# Recognition of a bacterial prolyl isomerase by an antibody Fv

The target is a bacterial peptidyl-prolyl cis-trans isomerase, an enzyme that speeds rotation about the peptide bond preceding proline. The site comprises an aromatic pocket with charged residues at its rim, a small nonpolar loop and neighbouring strands.

Target sequence: MSTDNVDELQVIDHTQGEGDEAVSGKSIVVHYSGWLYDEVGTDNKGSKFDSSLDRNDPFSFVLGAGMVIKGWDQGFAGMKVGGKRTLIIPADMGYGAAGAGGVIPPNATLVFEVELLEVRG

Starting Fv: VH: QVQLKQSGPGLVQPGGSLSITCTVSGFSLDYGSTHWVRQSPGKGLEWLGVIFASDSKLYNTPFTSRLSINKDNSKSQVFFKMNSLQSNDTAIYYCARIEYFFGRARLYWGQGTLVTVSA VL: DIQMTQSPVILSVSPGERVSFSCRASQSVYNNLHWYQQRTNGSPRLLIKYTSTSLSGIPSRFSGSGSGTDFTLSINSVESEDIADYYCQQTIEFPYTFGAGTKLELK

Folding the sequences together gives this model.
């Protein structure tokens, strides 16, 4: 049962960046690590399902375009290059009832640690 | 399994319009993005535009005035429409889907639609 | 827009030889560089994604390398079925762009 008390996006800043700001419509380059939410886990982290850091493989997307899950489109907004955040993403801003690829179960809340590397045109 | 089926080949007169339907199976249009690419003898592979799950759209600059991409999630269909075709628009038009699993993408191509603009 | 330059235009080789295809981006694309194969009358087929990651079912003789602006696709022992056009594509930013392609011919 995925009943947790996370019903809205939580954005927790760890490092304020000093570089360019991530604004809607811009392509941004990021690092991320993702876990399933665990109410009793350390830092609410359950099973890790992916990390761009583990692959040394920065990811890029157009912010606010719906290219990625809603929690990312909203959660990266306003970050500056060099910034780091934790995003706790409820299922309706993630992969919802459908889940994803057999790795994200239905109705899963997600935890991401993210870093903004670059803002591009 | 994701599959993309495109509507059949097209013959268009100069100045006419092109419509192609891409039917997606094995994946929800509530996620990912659908891209359109064409391949012509004169310009090779050209990215034309994209529609995202959010219904946001981006078009390559040369096509912004005559390209429209729409979708109907309930029918799992993406619609490509281009107006004012000329002979140099003769090409094979492809829909392609990107299914993001976070920062990793799986890419699927439709079979292509040959569009001929007769002089 | 990011320009993708492929060289050479044509590679003519004998079966069993090693070949390399070059792709240069006008700006850094990090590892967001993909390689496609297109045989005569075929659709583009993704071979290598993100510089060096081979797709399922791609023969091990294909490999990709590089970073930033300079990228290479290699076939370590060319086979007759490898006769095709080869394209690179960047996906770091819109508009996505492709190289003009390199044609592989066997002699």
């Amino acid at each position: 049962m995925s009943t947790d008390n996370v019903d809205e996006l939580q954005v927790i800043d760890h490092t304020q960046g000093e570089g360019d700001e991530a604004v809607s419509g811009k392509s941004i380059v990021v690092h991320y690590s993702g876990w399933l939410y665990d109410e009793v886990g350390t830092d609410n982290k359950g099973s890790k399902f992916d990390s761009s850091l583990d692959r040394n493989d920065p990811f890029s997307f157009v912010l606010g375009a719906g290219m990625v899950i809603k929690g990312w489109d909203q959660g990266f907004a306003g970050m500056k290059v060099g910034g780091k955040r934790t995003l706790i993403i409820p299922a309706d801003m993630g992969y919802g009832a459908a889940g994803a690829g057999g790795v994200i179960p239905p109705n899963a809340t997600l935890v991401f640690e993210v870093e903004l590397l670059e803002v591009r045109g | 399994q994701v599959q993309l089926k495109q509507s059949g080949p097209g013959l268009v007169q100069p100045g006419g319009s092109l419509s192609i339907t891409c039917t997606v199976s094995g994946f929800s249009l509530d996620y990912g993005s659908t891209h359109w690419v064409r391949q012509s003898p004169g310009k090779g592979l050209e990215w034309l535009g994209v529609i995202f799950a959010s219904d946001s759209k981006l078009y390559n600059t040369p096509f912004t005035s005559r390209l429209s991409i729409n979708k109907d999630n309930s029918k799992s269909q993406v619609f490509f429409k281009m107006n004012s075709l000329q002979s140099n628009d003769t090409a094979i038009y492809y829909c392609a889907r990107i299914e993001y699993f976070f920062g990793r993408a799986r890419l699927y191509w439709g079979q292509g639609t040959l569009v001929t603009v007769s002089a | 827009d990011i320009q993708m330059t492929q060289s050479p235009v044509i590679l003519s080789v004998s079966p069993g030889e090693r070949v390399s295809f070059s792709c240069r981006a006008s700006q850094s694309v990090y590892n967001n560089l993909h390689w496609y194969q297109q045989r005569t009358n075929g659709s583009p087929r993704l071979l290598i994604k993100y510089t060096s990651t081979s797709l399922s079912g791609i023969p091990s003789r294909f490999s990709g390398s590089g970073s930033g602006t300079d990228f290479t696709l290699s076939i370590n022992s060319v086979e007759s079925e490898d006769i095709a056009d080869y394209y690179c594509q960047q996906t770091i930013e819109f508009p996505y762009t492709f190289g003009a392609g390199t044609k592989l011919e066997l002699k």

All structures and outcomes here come from computation, not experiment. Residues are numbered sequentially along each chain, not by an antibody scheme. Binder residues are marked heavy or light, and all others belong to the target. Each variant is made from, and compared with, the parent sequence, meaning the best design so far.

## 1. Light F94W

The predicted outcome of light F94W is a large loss in engagement of the target. Light Phe94 rests against target Val62, whereas the tryptophan variant cannot be placed with confidence. The larger indole may not fit the space beside the valine.

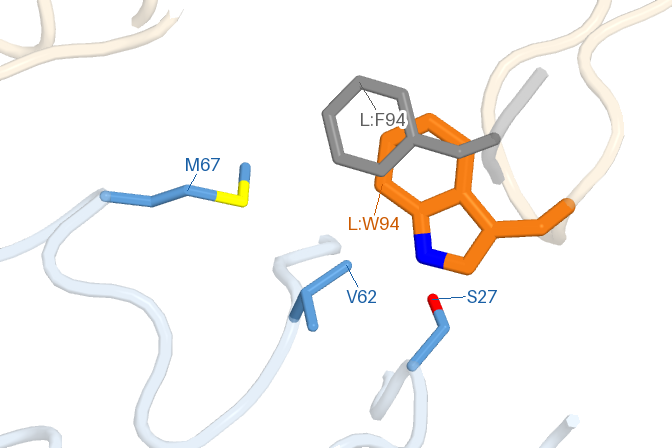
Light F94W near target Ser27, Val62 and Met67, with the old side chain gray, the new one orange and target residues blue. Dashes in these pictures mark polar contacts in a single prediction; the text counts only contacts that most of the models share.

## 2. Heavy F52Y, heavy L58F, light E93D

One would expect the variant with heavy F52Y, heavy L58F and light E93D to bind far more weakly. In the parent sequence, heavy Phe52 covers the target's Ala65–Gly66–Met67 loop, heavy Leu58 has no consistent contact, and light Glu93 forms a salt bridge with Arg120. No reliable complex emerges, and the three effects cannot be separated.

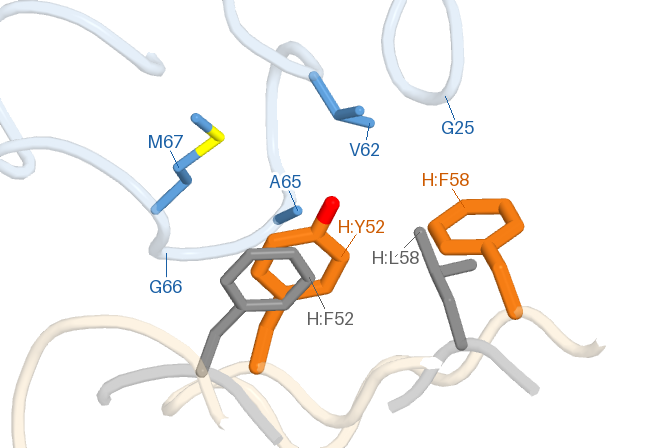
Heavy F52Y and L58F near target Gly25, Val62, Ala65, Gly66 and Met67.

## 3. Heavy F52D

In the heavy F52D variant, the binder's modelled hold is much weaker, and its position is uncertain. A short carboxylate replaces the ring lying over target Ala65 to Met67. This probably removes packing and demands that a charge shed water without a compensating partner.

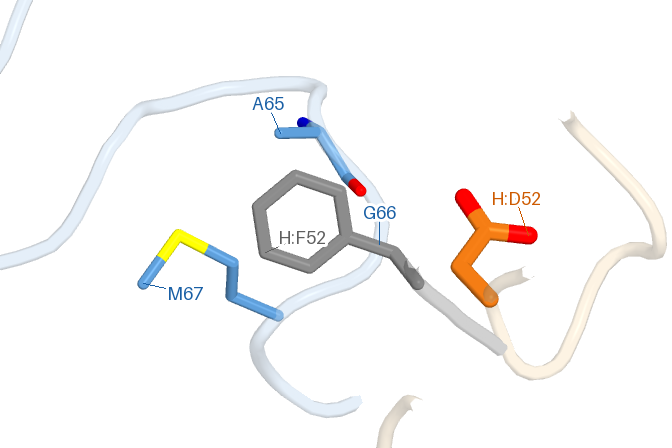
Heavy F52D beside target Ala65, Gly66 and Met67.

## 4. Heavy F52L

Heavy F52L is predicted to render the binder far less sticky toward the target. Leucine keeps the position nonpolar, yet no dependable pose results. Hydrophobicity alone therefore seems insufficient, and the loop around target Gly66 may need a broad, flat face against it.

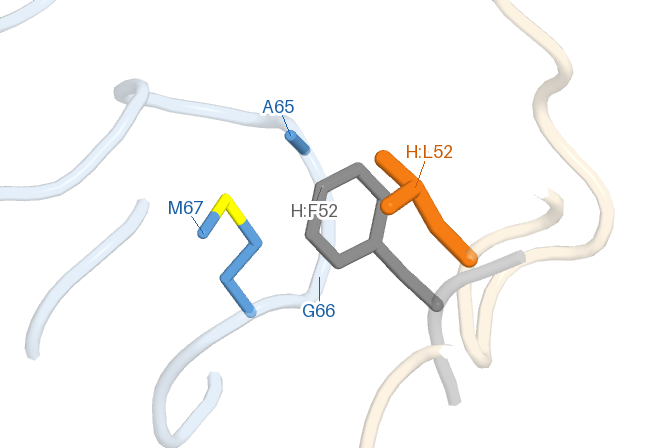
Heavy F52L beside target Ala65, Gly66 and Met67.

## 5. Heavy F102L, heavy R104S, light E93D

Once heavy F102L, heavy R104S and light E93D are made, the computed interaction is undermined. Heavy Phe102 fills the pocket formed by target Tyr32, Phe49, Tyr95, Ile104 and Phe112, while leucine reaches only Phe49 and Val103. Heavy Ser104 merely grazes Tyr32 and Asp50, giving up the arginine's salt bridge to Asp50 and its packing against Arg55. Heavy Tyr100 also loses contact with Met67.

Light Asp93 retains the bridge to Arg120, so the underfilled pocket and missing charge pair are the likelier causes.

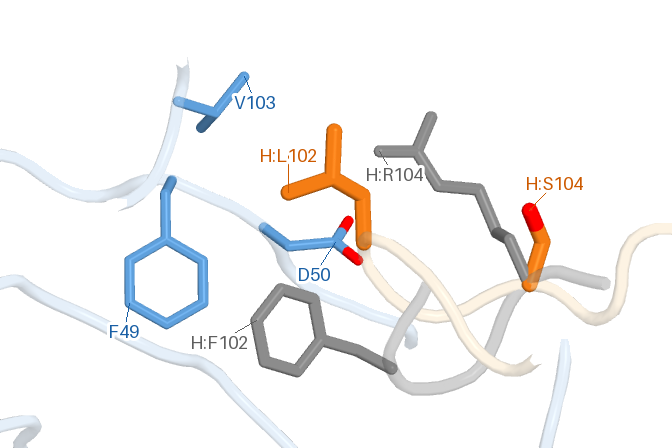
Heavy F102L and R104S near target Phe49, Asp50 and Val103, with the old binder laid onto the new pose.

## 6. Light I92R

For the light I92R variant, predicted affinity falls sharply. Light Ile92 lies against target Ser60 and Arg120, and its backbone hydrogen-bonds to Ser27 and Ser60. The new complex is unresolved, but a long cation could crowd these bonds and repel Arg120.

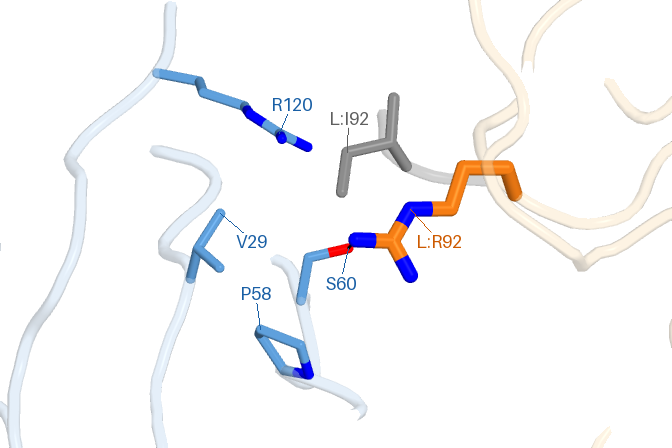
Light I92R among target Val29, Pro58, Ser60 and Arg120.

## 7. Heavy G32L, S54V and R104T

The computed outcome of heavy G32L, S54V and R104T is a severe loss of engagement, with no trustworthy pose. Heavy Gly32 ordinarily brushes target Gly66, where leucine may lack room. Valine has no hydroxyl to reproduce the bond from heavy Ser54 to the Ala65 backbone, and threonine cannot form the salt bridge to Asp50. Any of these could contribute.

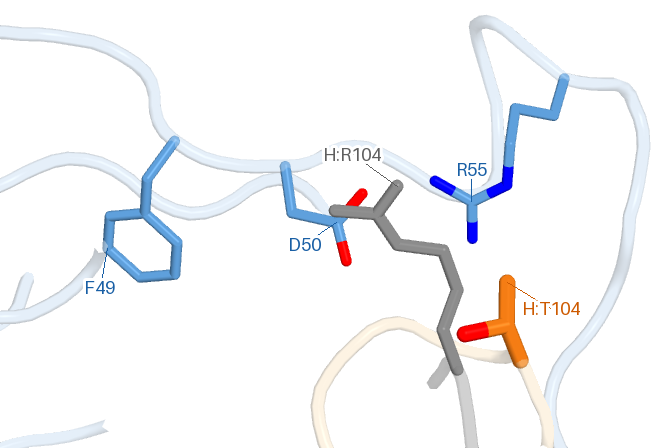
Heavy R104T near target Phe49, Asp50 and Arg55.

## 8. Heavy A53S, heavy S56L, light E93D

One would expect the variant with heavy A53S, heavy S56L and light E93D to bind about as tightly as the parent sequence. Heavy Ser53 turns a glancing contact into a hydrogen bond with the Gly66 backbone. Light Asp93 keeps the Arg120 bridge and bonds to the Gly121 backbone, while heavy Phe52 gains Val62 and heavy Ser54 engages Ala65 more fully.

However, heavy Leu56 only skims Ala65, where serine packs, and heavy Phe102 loses target Tyr32. Gains and losses may cancel, and the changes are not kept.

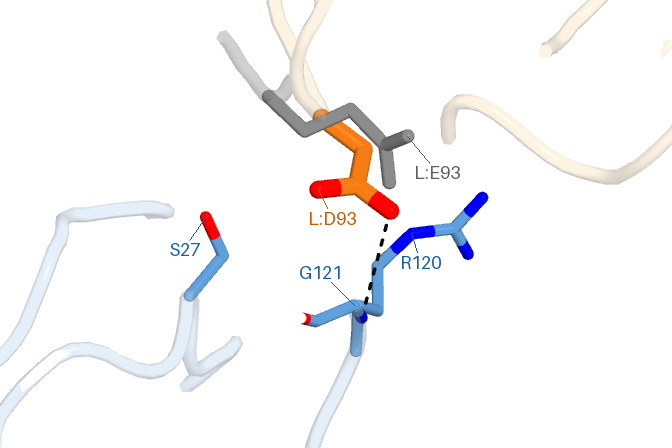
Light E93D near target Ser27, Arg120 and Gly121.

## 9. Heavy G32R, light Y30W, light N31S

With heavy G32R, light Y30W and light N31S, the predicted hold is far weaker. In the parent sequence, light Tyr30 sits against target Val29 and Pro58 and hydrogen-bonds to Glu118, while light Asn31 bonds to Asp57. The changes could disturb both bonds and add bulk beside Gly66, although the modelled complex is too uncertain to tell.

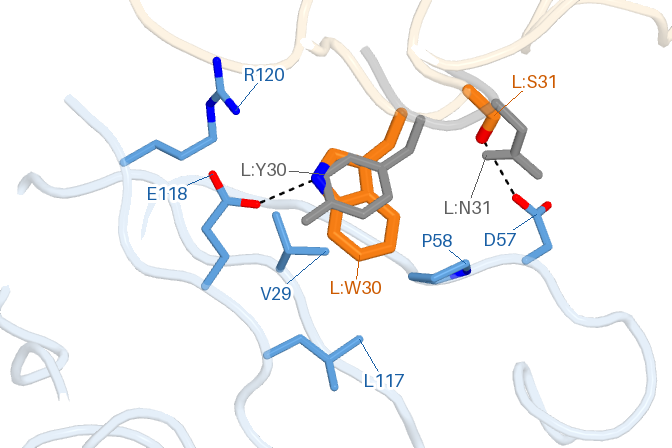
Light Y30W and N31S near target Val29, Asp57, Pro58 and Glu118.

## 10. Heavy G32S, heavy F102L, light I92S

Together, heavy G32S, heavy F102L and light I92S leave the modelled binder much less adherent, with no settled placement. They add a side chain near target Gly66, shrink the residue in the aromatic pocket and remove nonpolar surface beside Ser60. Packing may thus suffer on both chains.

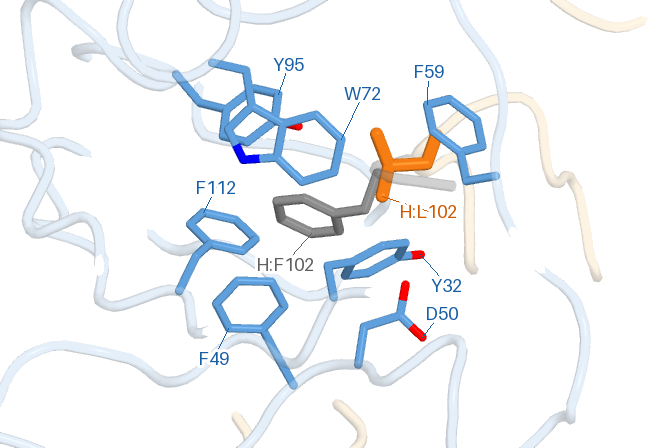
Heavy F102L among target Tyr32, Phe49, Phe59, Trp72, Tyr95 and Phe112.

## 11. Heavy L29P, heavy F52Y, light N31K

Once heavy L29P, heavy F52Y and light N31K are made, the predicted interaction weakens and its geometry is unclear. Heavy Leu29 has no stable target contact, but proline could reshape its loop. Tyrosine adds a hydroxyl near target Ala65 and Met67, and lysine replaces the amide bonded to Asp57. Any attraction between lysine and that aspartate fails to rescue the combination.

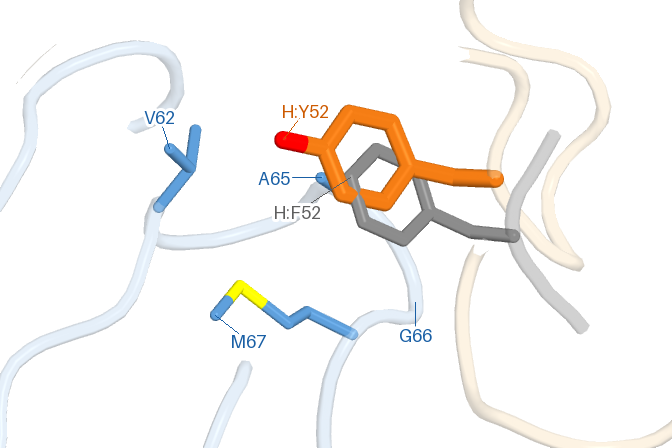
Heavy F52Y beside target Val62, Ala65, Gly66 and Met67.

## 12. Light Y30H

For light Y30H, computed affinity drops steeply, and no convincing pose is found. Histidine is aromatic and can hydrogen-bond, but it is shorter and more polar than tyrosine. It probably cannot both cover target Val29 and Pro58 and reach Glu118.

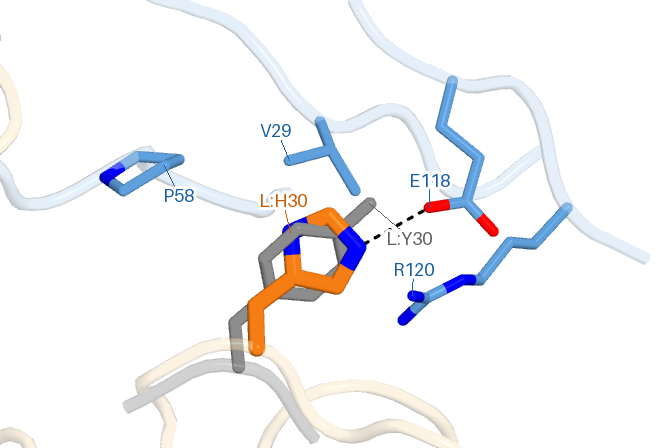
Light Y30H near target Val29, Pro58, Glu118 and Arg120.

## 13. Light S28D, N31Y and E93W

The modelled outcome of light S28D, N31Y and E93W is a loss of engagement. Light Asp28 lacks the serine's backbone bond to target Arg120. Light Tyr31 packs against Asn56 and Asp57, bonding to the former instead of the latter. Light Trp93 spreads over Ser27, Val29 and Glu118 through Arg120 but forfeits the salt bridge, and light Ile92 loses its Ser27 bond and Arg120 packing.

Even with heavy Phe52 and heavy Ser54 gaining contacts, the added surface apparently does not repay the lost polar interactions.

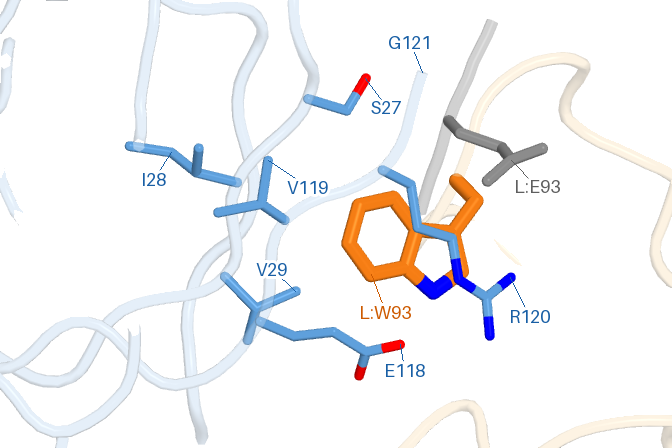
Light E93W near target Ser27, Val29, Glu118, Val119 and Arg120.

## 14. Light I92S

One would expect the light I92S variant to bind much more weakly. Serine could in principle keep the backbone bonds to target Ser27 and Ser60, yet the binder finds no reliable position. Taken with the arginine result, this suggests that isoleucine's branched, nonpolar bulk helps seat the loop.

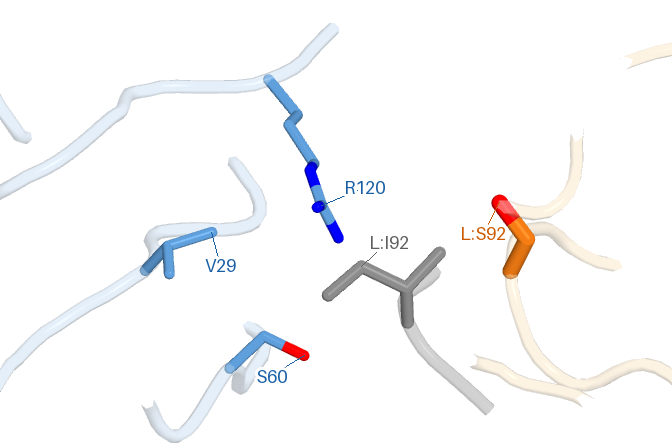
Light I92S near target Val29, Ser60 and Arg120.

## 15. Heavy L29E, heavy Y31Q, light E93D

With heavy L29E, heavy Y31Q and light E93D, the binder's predicted hold is stronger. Heavy Gln31 meets target Val68, whereas tyrosine leans on Tyr95. Heavy Glu29, like leucine, makes no lasting contact. Light Asp93 keeps the Arg120 bridge and adds packing there, though light Ile92 loses its Ser27 bond.

Heavy Gly32 gains a backbone-to-backbone bond with Gly66, heavy Ala53 settles against that glycine, and heavy Phe52 reaches Val62. A closer fit around this target loop may explain the gain, but no single change can be credited. All three enter the new parent sequence.

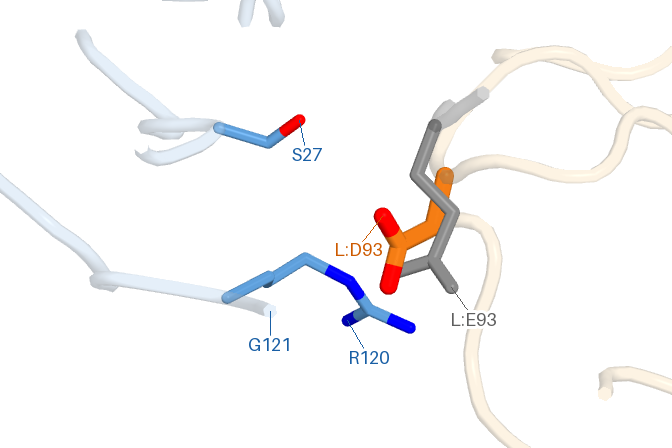
Light E93D beside target Ser27, Arg120 and Gly121.

## 16. Heavy S56M

Heavy S56M is predicted to make the binder stickier toward the target. In the current parent sequence, serine scarcely reaches target Ala65, while methionine lies against both Ala65 and Gly25. Heavy Phe101 gains contact with Val103, and light Gln27 loses its bond to Arg120.

A flexible, unbranched chain may reach a surface that leucine misses in variant 8, although the backgrounds differ. The change is carried forward.

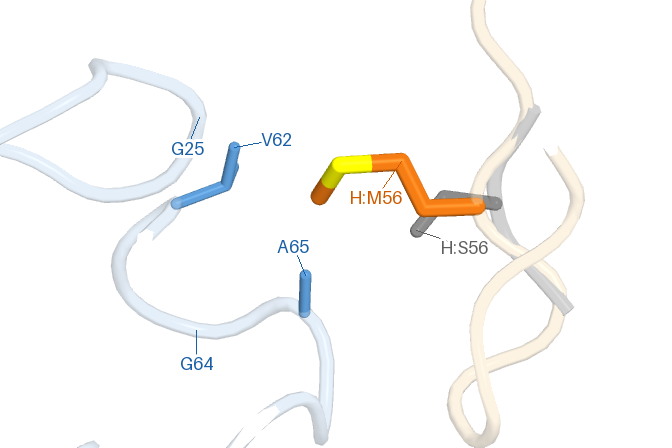
Heavy S56M near target Gly25, Val62, Gly64 and Ala65.

## 17. Heavy F52Y

Once heavy F52Y is made alone, the computed interaction is greatly undermined. Tyrosine contacts target Val62, Ala65 and Met67 just as phenylalanine does, while heavy Met56 loses Gly25. These contacts do not explain so large a loss, though burying an unpaired hydroxyl is one possible cost. The parent sequence is retained.

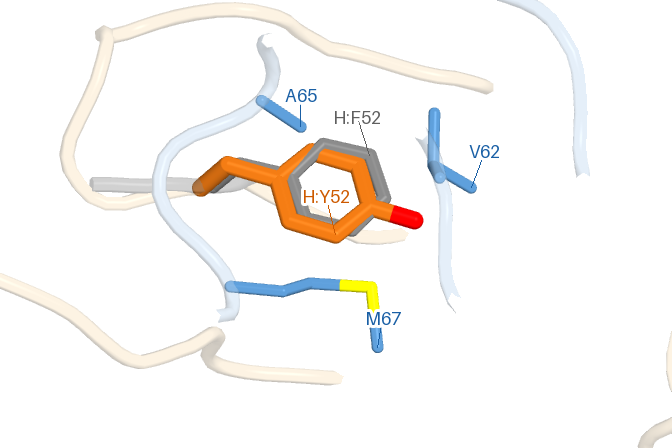
Heavy F52Y beside target Val62, Ala65 and Met67.

## The resulting design and what the target prefers

The best design is variant 16, carrying heavy L29E, Y31Q and S56M with light E93D. It is predicted to bind far better than the starting Fv, with moderate confidence in the modelled interface.

Final Fv: VH: QVQLKQSGPGLVQPGGSLSITCTVSGFSEDQGSTHWVRQSPGKGLEWLGVIFASDMKLYNTPFTSRLSINKDNSKSQVFFKMNSLQSNDTAIYYCARIEYFFGRARLYWGQGTLVTVSA VL: DIQMTQSPVILSVSPGERVSFSCRASQSVYNNLHWYQQRTNGSPRLLIKYTSTSLSGIPSRFSGSGSGTDFTLSINSVESEDIADYYCQQTIDFPYTFGAGTKLELK

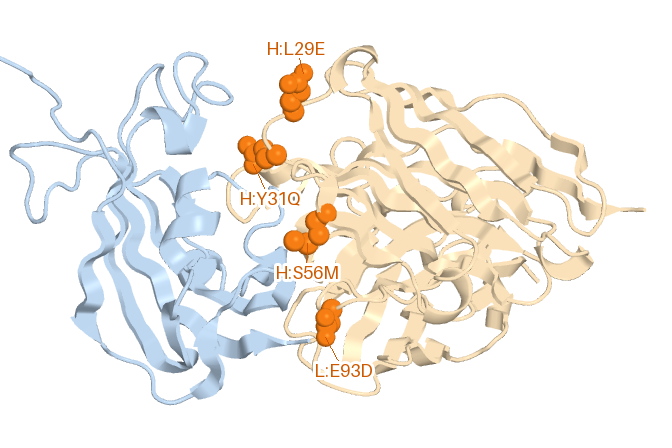
The whole final complex, with the target pale blue, the binder pale orange and side chains that differ from the start as orange spheres.

Around the target's Ala65–Val68 loop, the predictions favor phenylalanine at heavy 52 over aspartate, leucine or tyrosine, and a long, flexible methionine at heavy 56. Small residues at heavy 32, 53 and 54 appear to allow a close backbone approach. In the pocket they favor aromatic heavy Phe102, with cationic heavy Arg104 pairing with Asp50 at the rim, although neither is tested alone. Heavy Glu29 and heavy Gln31 likewise have support only in combination.

On the light chain, the predictions favor Tyr30 for its reach to target Glu118, nonpolar Ile92 against target Ser60, and Phe94 rather than a larger ring against target Val62. Either acidic residue appears acceptable at light 93, beside Arg120. They disfavor polar groups at the nonpolar contacts of heavy 52 and light 92, resizing the rings at light 30 and 94 and, more tentatively, trading polar bonds for extra bulk.